The target is an enamine/imine deaminase. Its binding site combines one face of a helix with a short stretch of strand and several loops, and mixes charged side chains with small nonpolar patches.

Target sequence: MTDIQRLHTNARMSQIVIANGIVHLAGQVPDSDFKSITEQTENILARIDALLAEAGVDKTRLISANIWLTDAKHFAELNAAWEAWVPAGHAPTRACVQSGLMRPGIDVEIAVTALAKG

The binder is a 119-residue nanobody, starting from this sequence: ELQLVESGGGLVQAGGSLTVSCAASGFTFILYRMGWSRQAPGKERELVAAISFLGRTDYADTVKGRFTISRDNAKNTLYLQMNSLKPEDTAMYYCAKQDLFESKKYDYWGQGTQVTVSG

Predicted starting complex, target first:
Amino acid sequence: MTDIQRLHTNARMSQIVIANGIVHLAGQVPDSDFKSITEQTENILARIDALLAEAGVDKTRLISANIWLTDAKHFAELNAAWEAWVPAGHAPTRACVQSGLMRPGIDVEIAVTALAKG
Amino acid sequence: ELQLVESGGGLVQAGGSLTVSCAASGFTFILYRMGWSRQAPGKERELVAAISFLGRTDYADTVKGRFTISRDNAKNTLYLQMNSLKPEDTAMYYCAKQDLFESKKYDYWGQGTQVTVSG
């Protein structure tokens, strides 16, 4: 019997899935029409902090991150906000790629995994 | 259980000010964009103010410059400061919680608090 815990679930997806000792977060996008990459990224990262806390962990337990940017020109601004947030010595693996996103006005999406509490 | 409980409504003279508040429980408040909607007698409900969890605000044109939405994430409380009140602001005011999956949808409202502006 495999136990899968899901939090904040609708017909399409869950925001949090915990299975096999891993916390999986859905891709996070800004909750408003923010104008700058810095504002979008900070909004996303604060939402990730809140979701990790709800799962009983924090960003020191991050394992992996996938980052999608609509334009490669945003990379430096994204990285400045990301690096300010990442705890020293606890950076996850990371892929950051250029891709279209599913809503106009969104330029950043971030999905992370973290190690669940044992 | 999810609850949104509004308070602070009442009778106020035109040109006056009033603050309504909303106590939230049963969900992780900090995850959500929150809003205030209102419904006047015989009218459709309208969203008048919204605030993201980091504090970015948006307002309907009819209240912009007069109303200020704010939130206290430590107290799980949403506020609406209403200044320069007009008789047309008379309505039941409802606290609204954003749908976590669609940024412009709200999926829960409280029972409301009545604001009546005389004069």
């Amino acid at each position: 019997m495999t136990d899968i815990q899901r939090l904040h679930t609708n017909a399409r997806m869950s925001q949090i899935v915990i299975a096999n000792g891993i916390v999986h977060l859905a891709g996070q996008v800004p909750d408003s029409d923010f104008k700058s990459i810095t504002e979008q990224t900070e909004n996303i990262l604060a939402r990730i902090d809140a979701l990790l806390a709800e799962a009983g962990v924090d960003k020191t337990r991050l394992i992996s991150a996938n980052i999608w940017l609509t334009d490669a020109k945003h990379f430096a601004e994204l990285n400045a906000a990301w690096e300010a947030w990442v705890p020293a010595g606890h950076a996850p693996t990371r892929a950051c790629v250029q891709s279209g996103l599913m809503r106009p006005g969104i330029d950043v999406e971030i999905a992370v995994t973290a190690l669940a509490k044992g | 259980e999810l609850q949104l409980v509004e308070s602070g409504g009442g009778l106020v003279q035109a040109g006056g000010s009033l603050t309504v508040s909303c106590a939230a429980s049963g969900f992780t408040f900090i995850l959500y964009r929150m809003g205030w909607s209102r419904q006047a007698p015989g009218k459709e409900r309208e969203l008048v103010a919204a605030i993201s969890f980091l504090g970015r605000t948006d307002y309907a044109d009819t209240v912009k410059g007069r109303f200020t939405i704010s939130r206290d994430n430590a107290k799980n409380t949403l506020y609406l400061q209403m200044n320069s009140l007009k008789p047309e602001d008379t309505a039941m005011y409802y606290c609204a919680k954003q749908d976590l999956f669609e940024s412009k949808k709200y999926d829960y409202w409280g029972q409301g608090t009545q604001v009546t502006v005389s004069g």

Numbering is sequential along each chain and follows no antibody scheme. All structures and binding outcomes here come from computation, not experiment.

At the start, the binder's CDR1 lies on the target helix around A50 and E54, CDR2 reaches along it toward target E42, and CDR3 meets the target segment from H8 to Q15. Each mutant is made from, and compared with, the working design, meaning the best so far.

## Mutant 1: S103I

Binder S103, in CDR3, hydrogen-bonds to target R103, which happens to share its number. With isoleucine there, the mutant ranks better and becomes the working design. I103 rests against target D31, R103 and I106, and binder L100 gains a backbone hydrogen bond to target Q15. Even charged side chains have nonpolar stems, and covering these is probably worth more than the serine's bond.

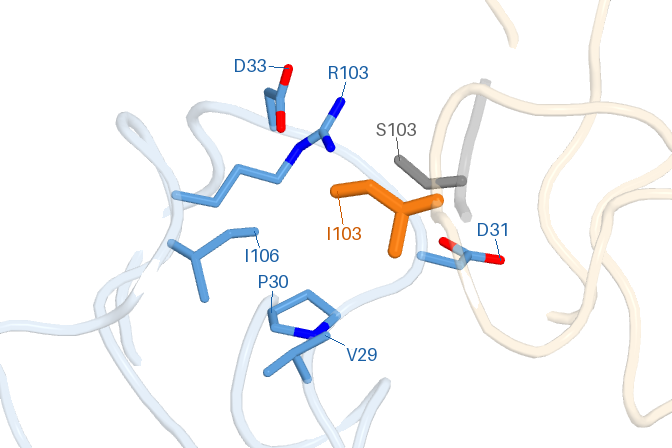
Binder S103I near target D31, R103 and I106, with the old side chain gray, the new one orange and target residues blue. In every panel, a dashed line is a polar contact in that particular model; the discussion ignores those that don't recur across predictions.

## Mutant 2: L31W/K104N

Binder L31, in CDR1, lies against target A50 and L51. K104, in CDR3, forms a salt bridge with target D33 but also touches the like-charged target R103. Predicted affinity decreases with this pair. W31 trades target L51 for H8 and E54, N104 loses the salt bridge, and binder T28 and R33 lose hydrogen bonds. Either the added bulk or the missing charge could be responsible.

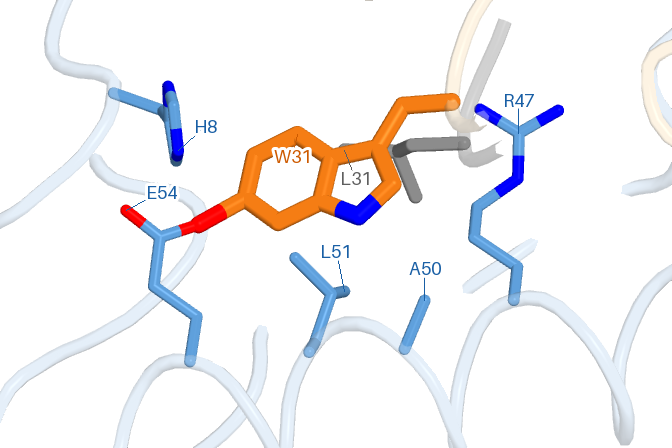
Binder L31W among target H8, R47, A50, L51 and E54.

## Mutant 3: L54T/L100Q

Binder L54, in CDR2, touches target N43 and A46, while L100, in CDR3, sits against target H8 and Q15. Together the swaps are predicted to be harmless but bring no gain, so neither is kept. T54 hydrogen-bonds to target N43 and the binder's F53 backbone to target D31, whereas Q100 only grazes target N10. Gains in CDR2 may offset losses in CDR3.

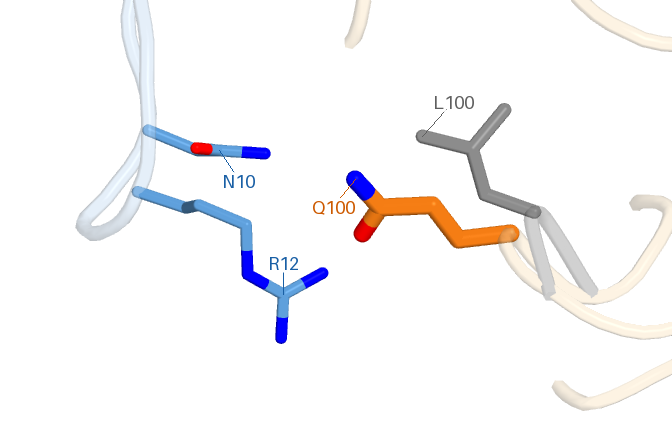
Binder L100Q near target N10 and R12, with the old binder laid onto the new pose.

## Mutant 4: I103E

Glutamate replaces the binder isoleucine that covers target D31, R103 and I106. The mutant ranks worse. Its placement on the target is too uncertain for contacts to be read, though a carboxylate might be expected to sit poorly beside target D31 and I106.

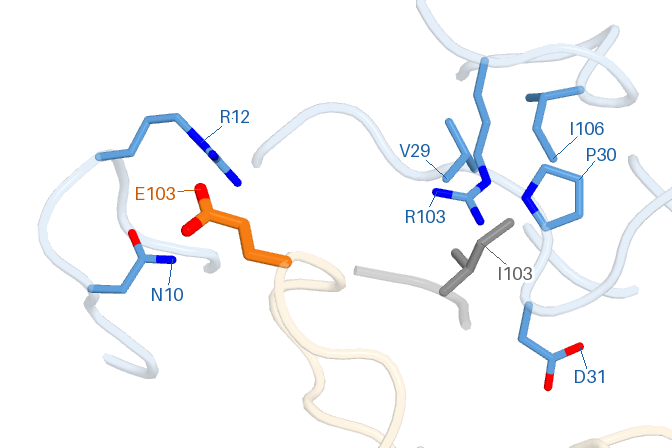
Binder I103E laid onto the earlier design's pose, near target D31, R103 and I106.

## Mutant 5: L54I/R56S

In CDR2, binder L54 contacts target N43 and A46, and R56 forms a salt bridge with target E39. Predicted affinity increases, and both swaps are carried forward. I54 lies against target E42 and N43, and S56 hydrogen-bonds to E39. Salt bridges also appear from binder R33 to target D31 and from binder D58 to target K35. Removing the long arginine may let the neighbourhood settle, but neither swap can be credited alone.

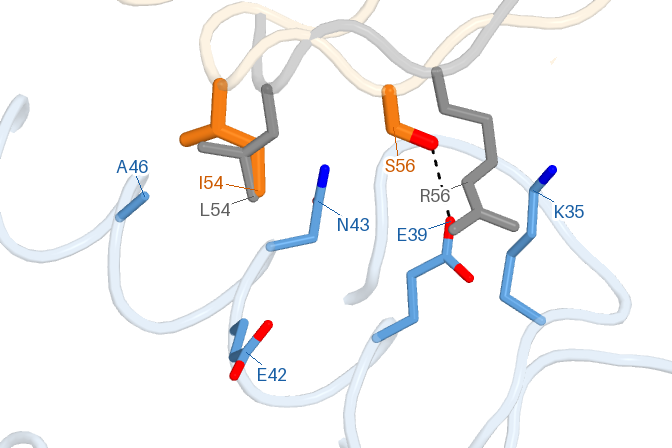
Binder L54I/R56S beside target K35, E39, E42, N43 and A46.

## Mutant 6: D58H

Binder D58, in CDR2, pairs with the positive charge of target K35. Histidine here is predicted to be very harmful. H58 finds no lasting partner, and the links from binder R33 to target D31 and from binder T28 to target E54 also disappear. The aspartate may help position the binder well beyond its own contact.

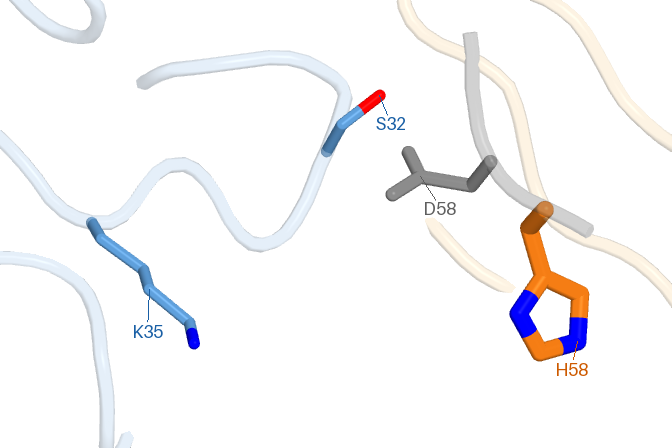
Binder D58H with target S32 and K35.

## Mutant 7: I30H/F53W

Both binder residues face the target helix, I30 of CDR1 at A50 and F53 of CDR2 at A46 and R47. This mutant is predicted to bind worse. H30 hardly reaches target A50, and W53 touches the same residues as the smaller phenylalanine. Lost nonpolar contact or an oversized ring could each explain the decline.

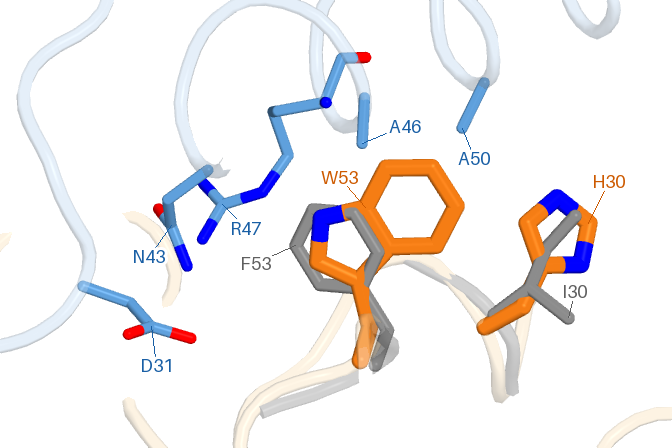
Binder I30H/F53W against target A46, R47 and A50.

## Mutant 8: S56N/D58Y

Binder S56 hydrogen-bonds to target E39, and D58 bridges to target K35. The double swap ranks worse. Neither new side chain holds on to the target, although binder R33 regains a hydrogen bond to target S32. Simply being polar seems insufficient here, where reach and charge probably matter.

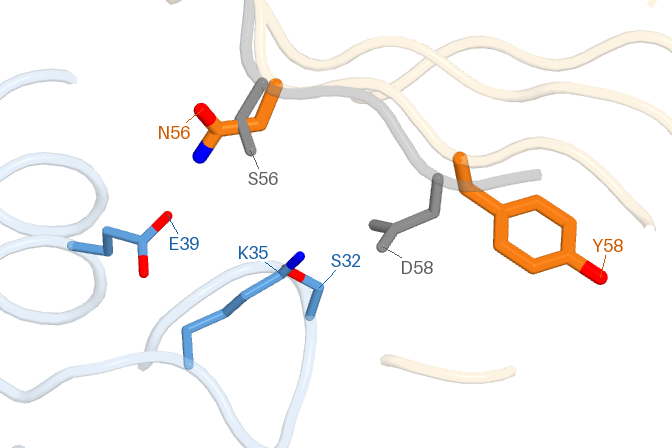
Binder S56N/D58Y near target S32, K35 and E39.

## Mutant 9: I54R/I103E

Binder I54 rests on target E42 and N43, and I103 on target D31, D33, R103 and I106. Predicted affinity decreases sharply. R54 shifts to target A46 without pairing with the nearby acid E42. E103 does form a salt bridge with target R103, but it leaves I106 and lies against the like-charged D31. That bridge may not repay the cost of burying charge, though the two swaps cannot be separated here.

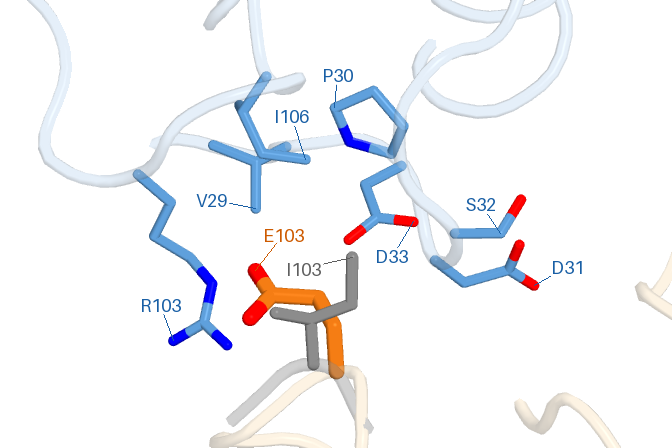
Binder I103E among target V29, D31, D33, R103 and I106.

## Mutant 10: T57K

Binder T57, in CDR2, only brushes target K35. Lysine leaves the ranking about the same and is not kept. K57 is just as marginal a contact, which probably explains why a positive charge is tolerated near the target's lysine.

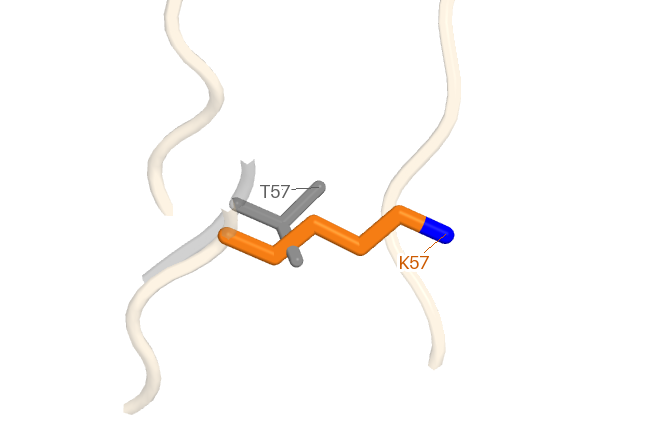
Binder T57K, with no target residue close enough to draw.

## Mutant 11: F53I

The ring of binder F53 lies on target A46 and R47. With isoleucine in its place, the mutant ranks far better and becomes the working design. I53 keeps those helix contacts while its backbone hydrogen-bonds to target D31, and binder R33 adds a hydrogen bond to target S32 alongside its salt bridge. The smaller, branched side chain probably lets the binder fit the helix and the adjacent loop at once.

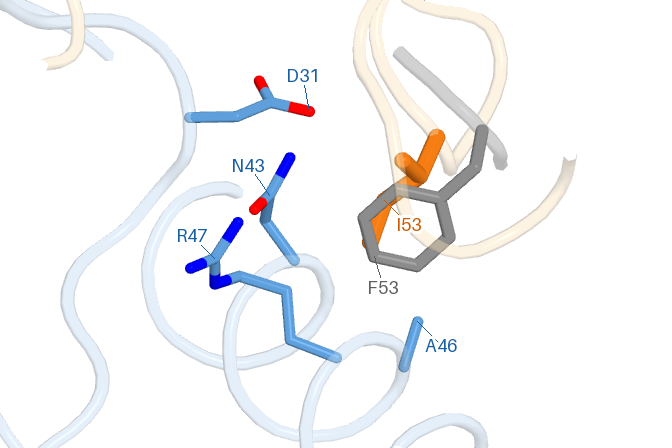
Binder F53I with target D31, N43, A46 and R47.

## Mutant 12: S52H

Binder S52, in CDR2, makes only glancing contact with target D31 and N43. The swap is predicted to be harmful. H52 presses against target D31 and hydrogen-bonds to it, but binder R33 exchanges its salt bridge and its bond to target S32 for a bond to the D31 backbone. The histidine seems to crowd out a more valuable partner.

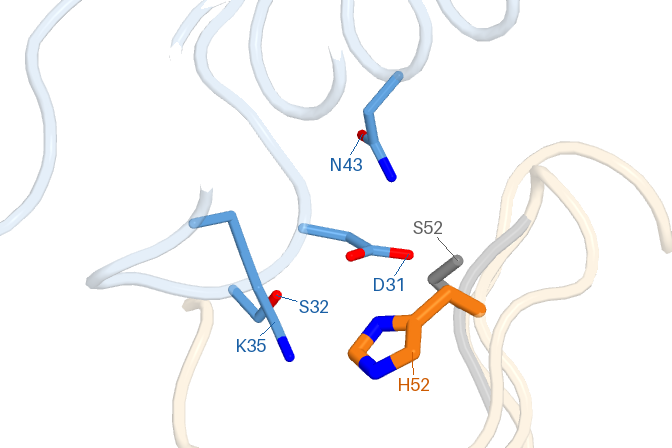
Binder S52H near target D31, S32, K35 and N43.

## Mutant 13: D58A

This swap removes the binder carboxylate that pairs with target K35. Predicted affinity decreases. A58 has no stable contact, and binder R33 and S56 lose their salt bridge to target D31 and hydrogen bond to target E39, respectively. Since small alanine and larger histidine both fall short, the missing negative charge is the likely common cause.

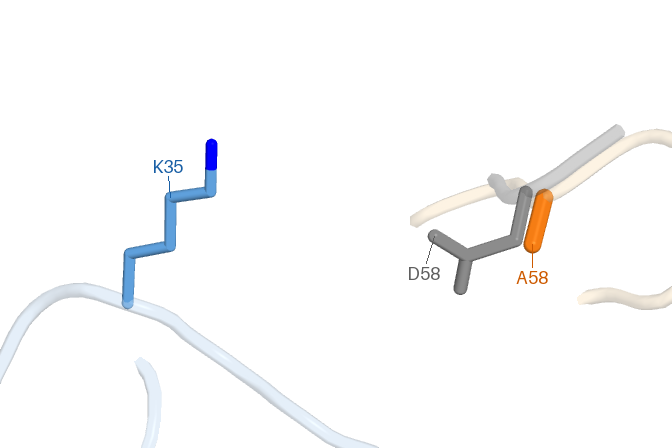
Binder D58A beside target K35.

## Mutant 14: L100P

Binder L100 touches target H8 and Q15, and its backbone hydrogen-bonds to Q15. The proline mutant ranks worse. The hydrogen bond survives, but the side-chain packing goes, and neighbouring binder F101 loses target H8. Proline probably lacks leucine's reach and may also constrain the loop.

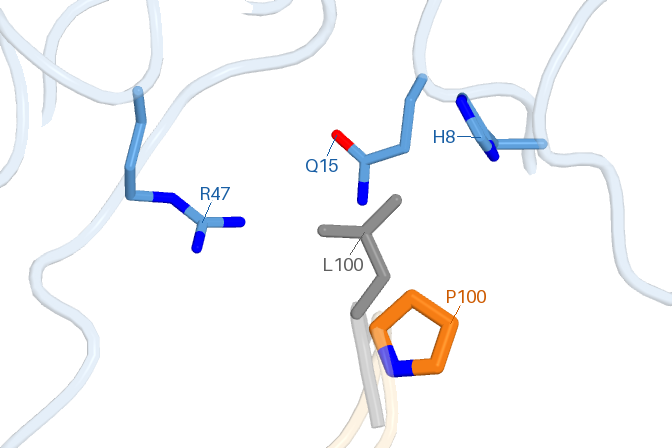
Binder L100P with target H8, Q15 and R47.

## Mutant 15: I54H/F101Y

Binder I54 contacts target E42 and N43, while F101, in CDR3, nestles among target H8, T9, N10, M13 and Q15. The mutant is predicted to bind worse. H54 hydrogen-bonds to target N43, and Y101 to the target backbone at H8, M13 and Q15. However, their packing against E42, H8 and T9 is lost, as is binder L100's backbone bond. The new polar bonds may do little more than replace bonds to water, and either swap could bear the blame.

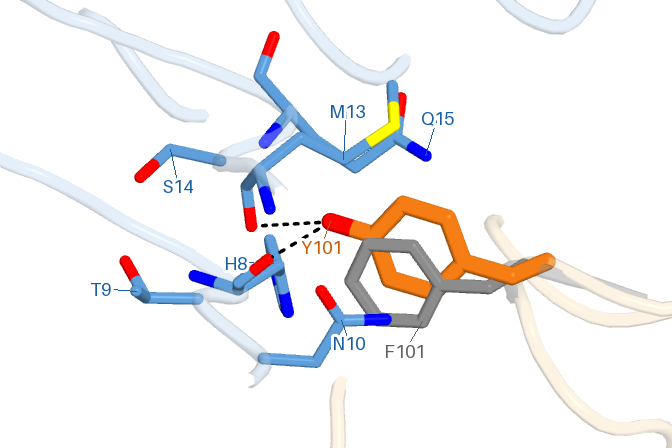
Binder F101Y among target H8, T9, N10, M13 and Q15.

## Mutant 16: Y32Q

Binder Y32, in CDR1, just skims target H8. Glutamine here ranks worse. Q32 makes no persistent contact, and binder R33 loses its salt bridge to target D31 while binder E102 gains one to target R12. The position's own contacts do not explain the result; perhaps the ring supports the binder's loops.

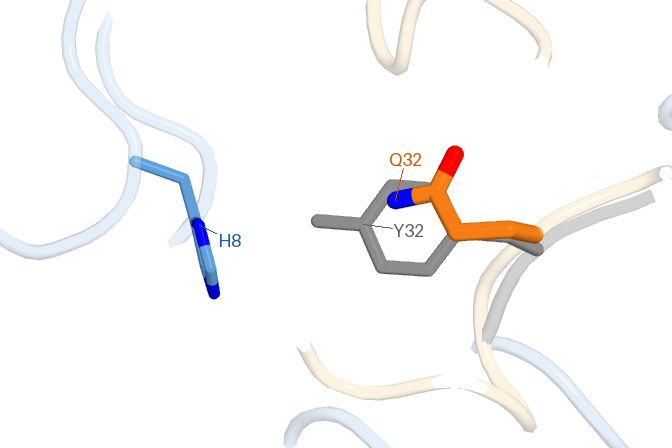
Binder Y32Q near target H8.

## Mutant 17: F101R

Arginine replaces the binder ring held by target H8, T9, N10, M13 and Q15. This is predicted to be harmful. R101 reaches a salt bridge with target E109 and a hydrogen bond to the backbone of target G27, but keeps only M13 of the ring's partners. Binder L100 also loses its backbone bond to target Q15. A flexible, charged chain probably fills this recess less well than a nonpolar ring.

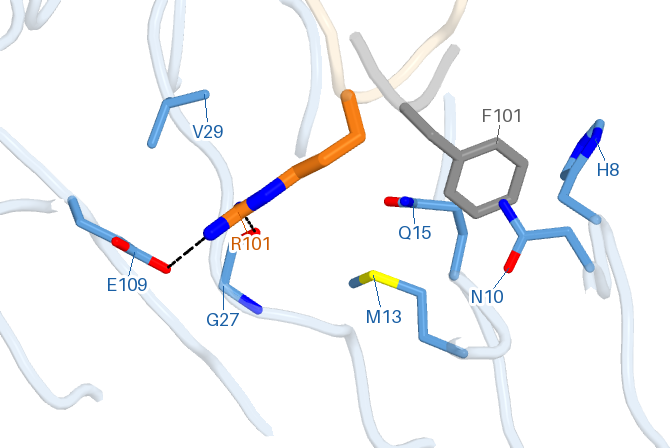
Binder F101R with target H8, M13, Q15, G27 and E109.

## What the target favors

The best design overall is mutant 11, which carries F53I/L54I/R56S/S103I. It ranks far better than the start, and its interface is modelled with confidence.

Final sequence: ELQLVESGGGLVQAGGSLTVSCAASGFTFILYRMGWSRQAPGKERELVAAISIIGSTDYADTVKGRFTISRDNAKNTLYLQMNSLKPEDTAMYYCAKQDLFEIKKYDYWGQGTQVTVSG

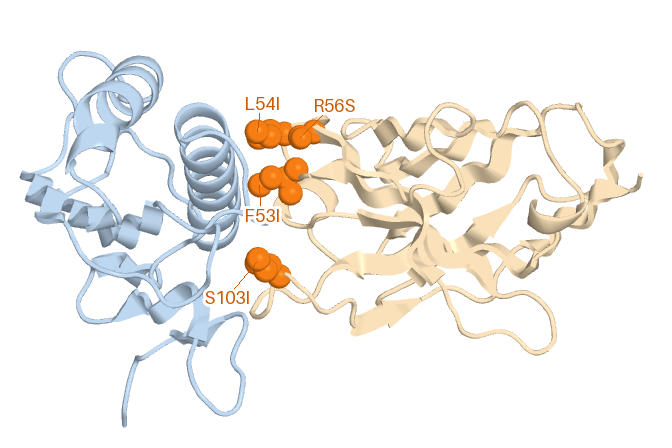
The whole final complex, with the target pale blue, the binder pale orange and side chains that differ from the start shown as orange spheres.

Along the target helix, the predictions favor medium-sized aliphatic side chains. Binder I30 and L31 cover the patch around target A50, I53 lies on target A46 and R47, and I54 on target E42 and N43. The evidence is clearest at binder position 53, where isoleucine alone far outranks phenylalanine. Small hydroxyl groups flank this strip, with binder T28 bonding to target E54 and S56 to target E39, though neither is tested alone.

On the target loop from D31 to K35, the predictions favor complementary charges: binder R33 with target D31, D58 with target K35, and K104 with target D33. Every mutant that replaces binder D58 ranks worse. Beside this loop, binder position 103 does better with isoleucine than with serine or glutamate, despite the nearby target arginine.

From target H8 to Q15, the predictions favor nonpolar packing by binder L100 and F101. They argue against proline at binder position 100 and arginine at 101, and also against enlarging S52 to histidine or trading Y32 for glutamine, even though those two residues scarcely meet the target. Throughout, a new hydrogen bond or salt bridge tends not to raise predicted affinity when it costs close packing or an established charge pair.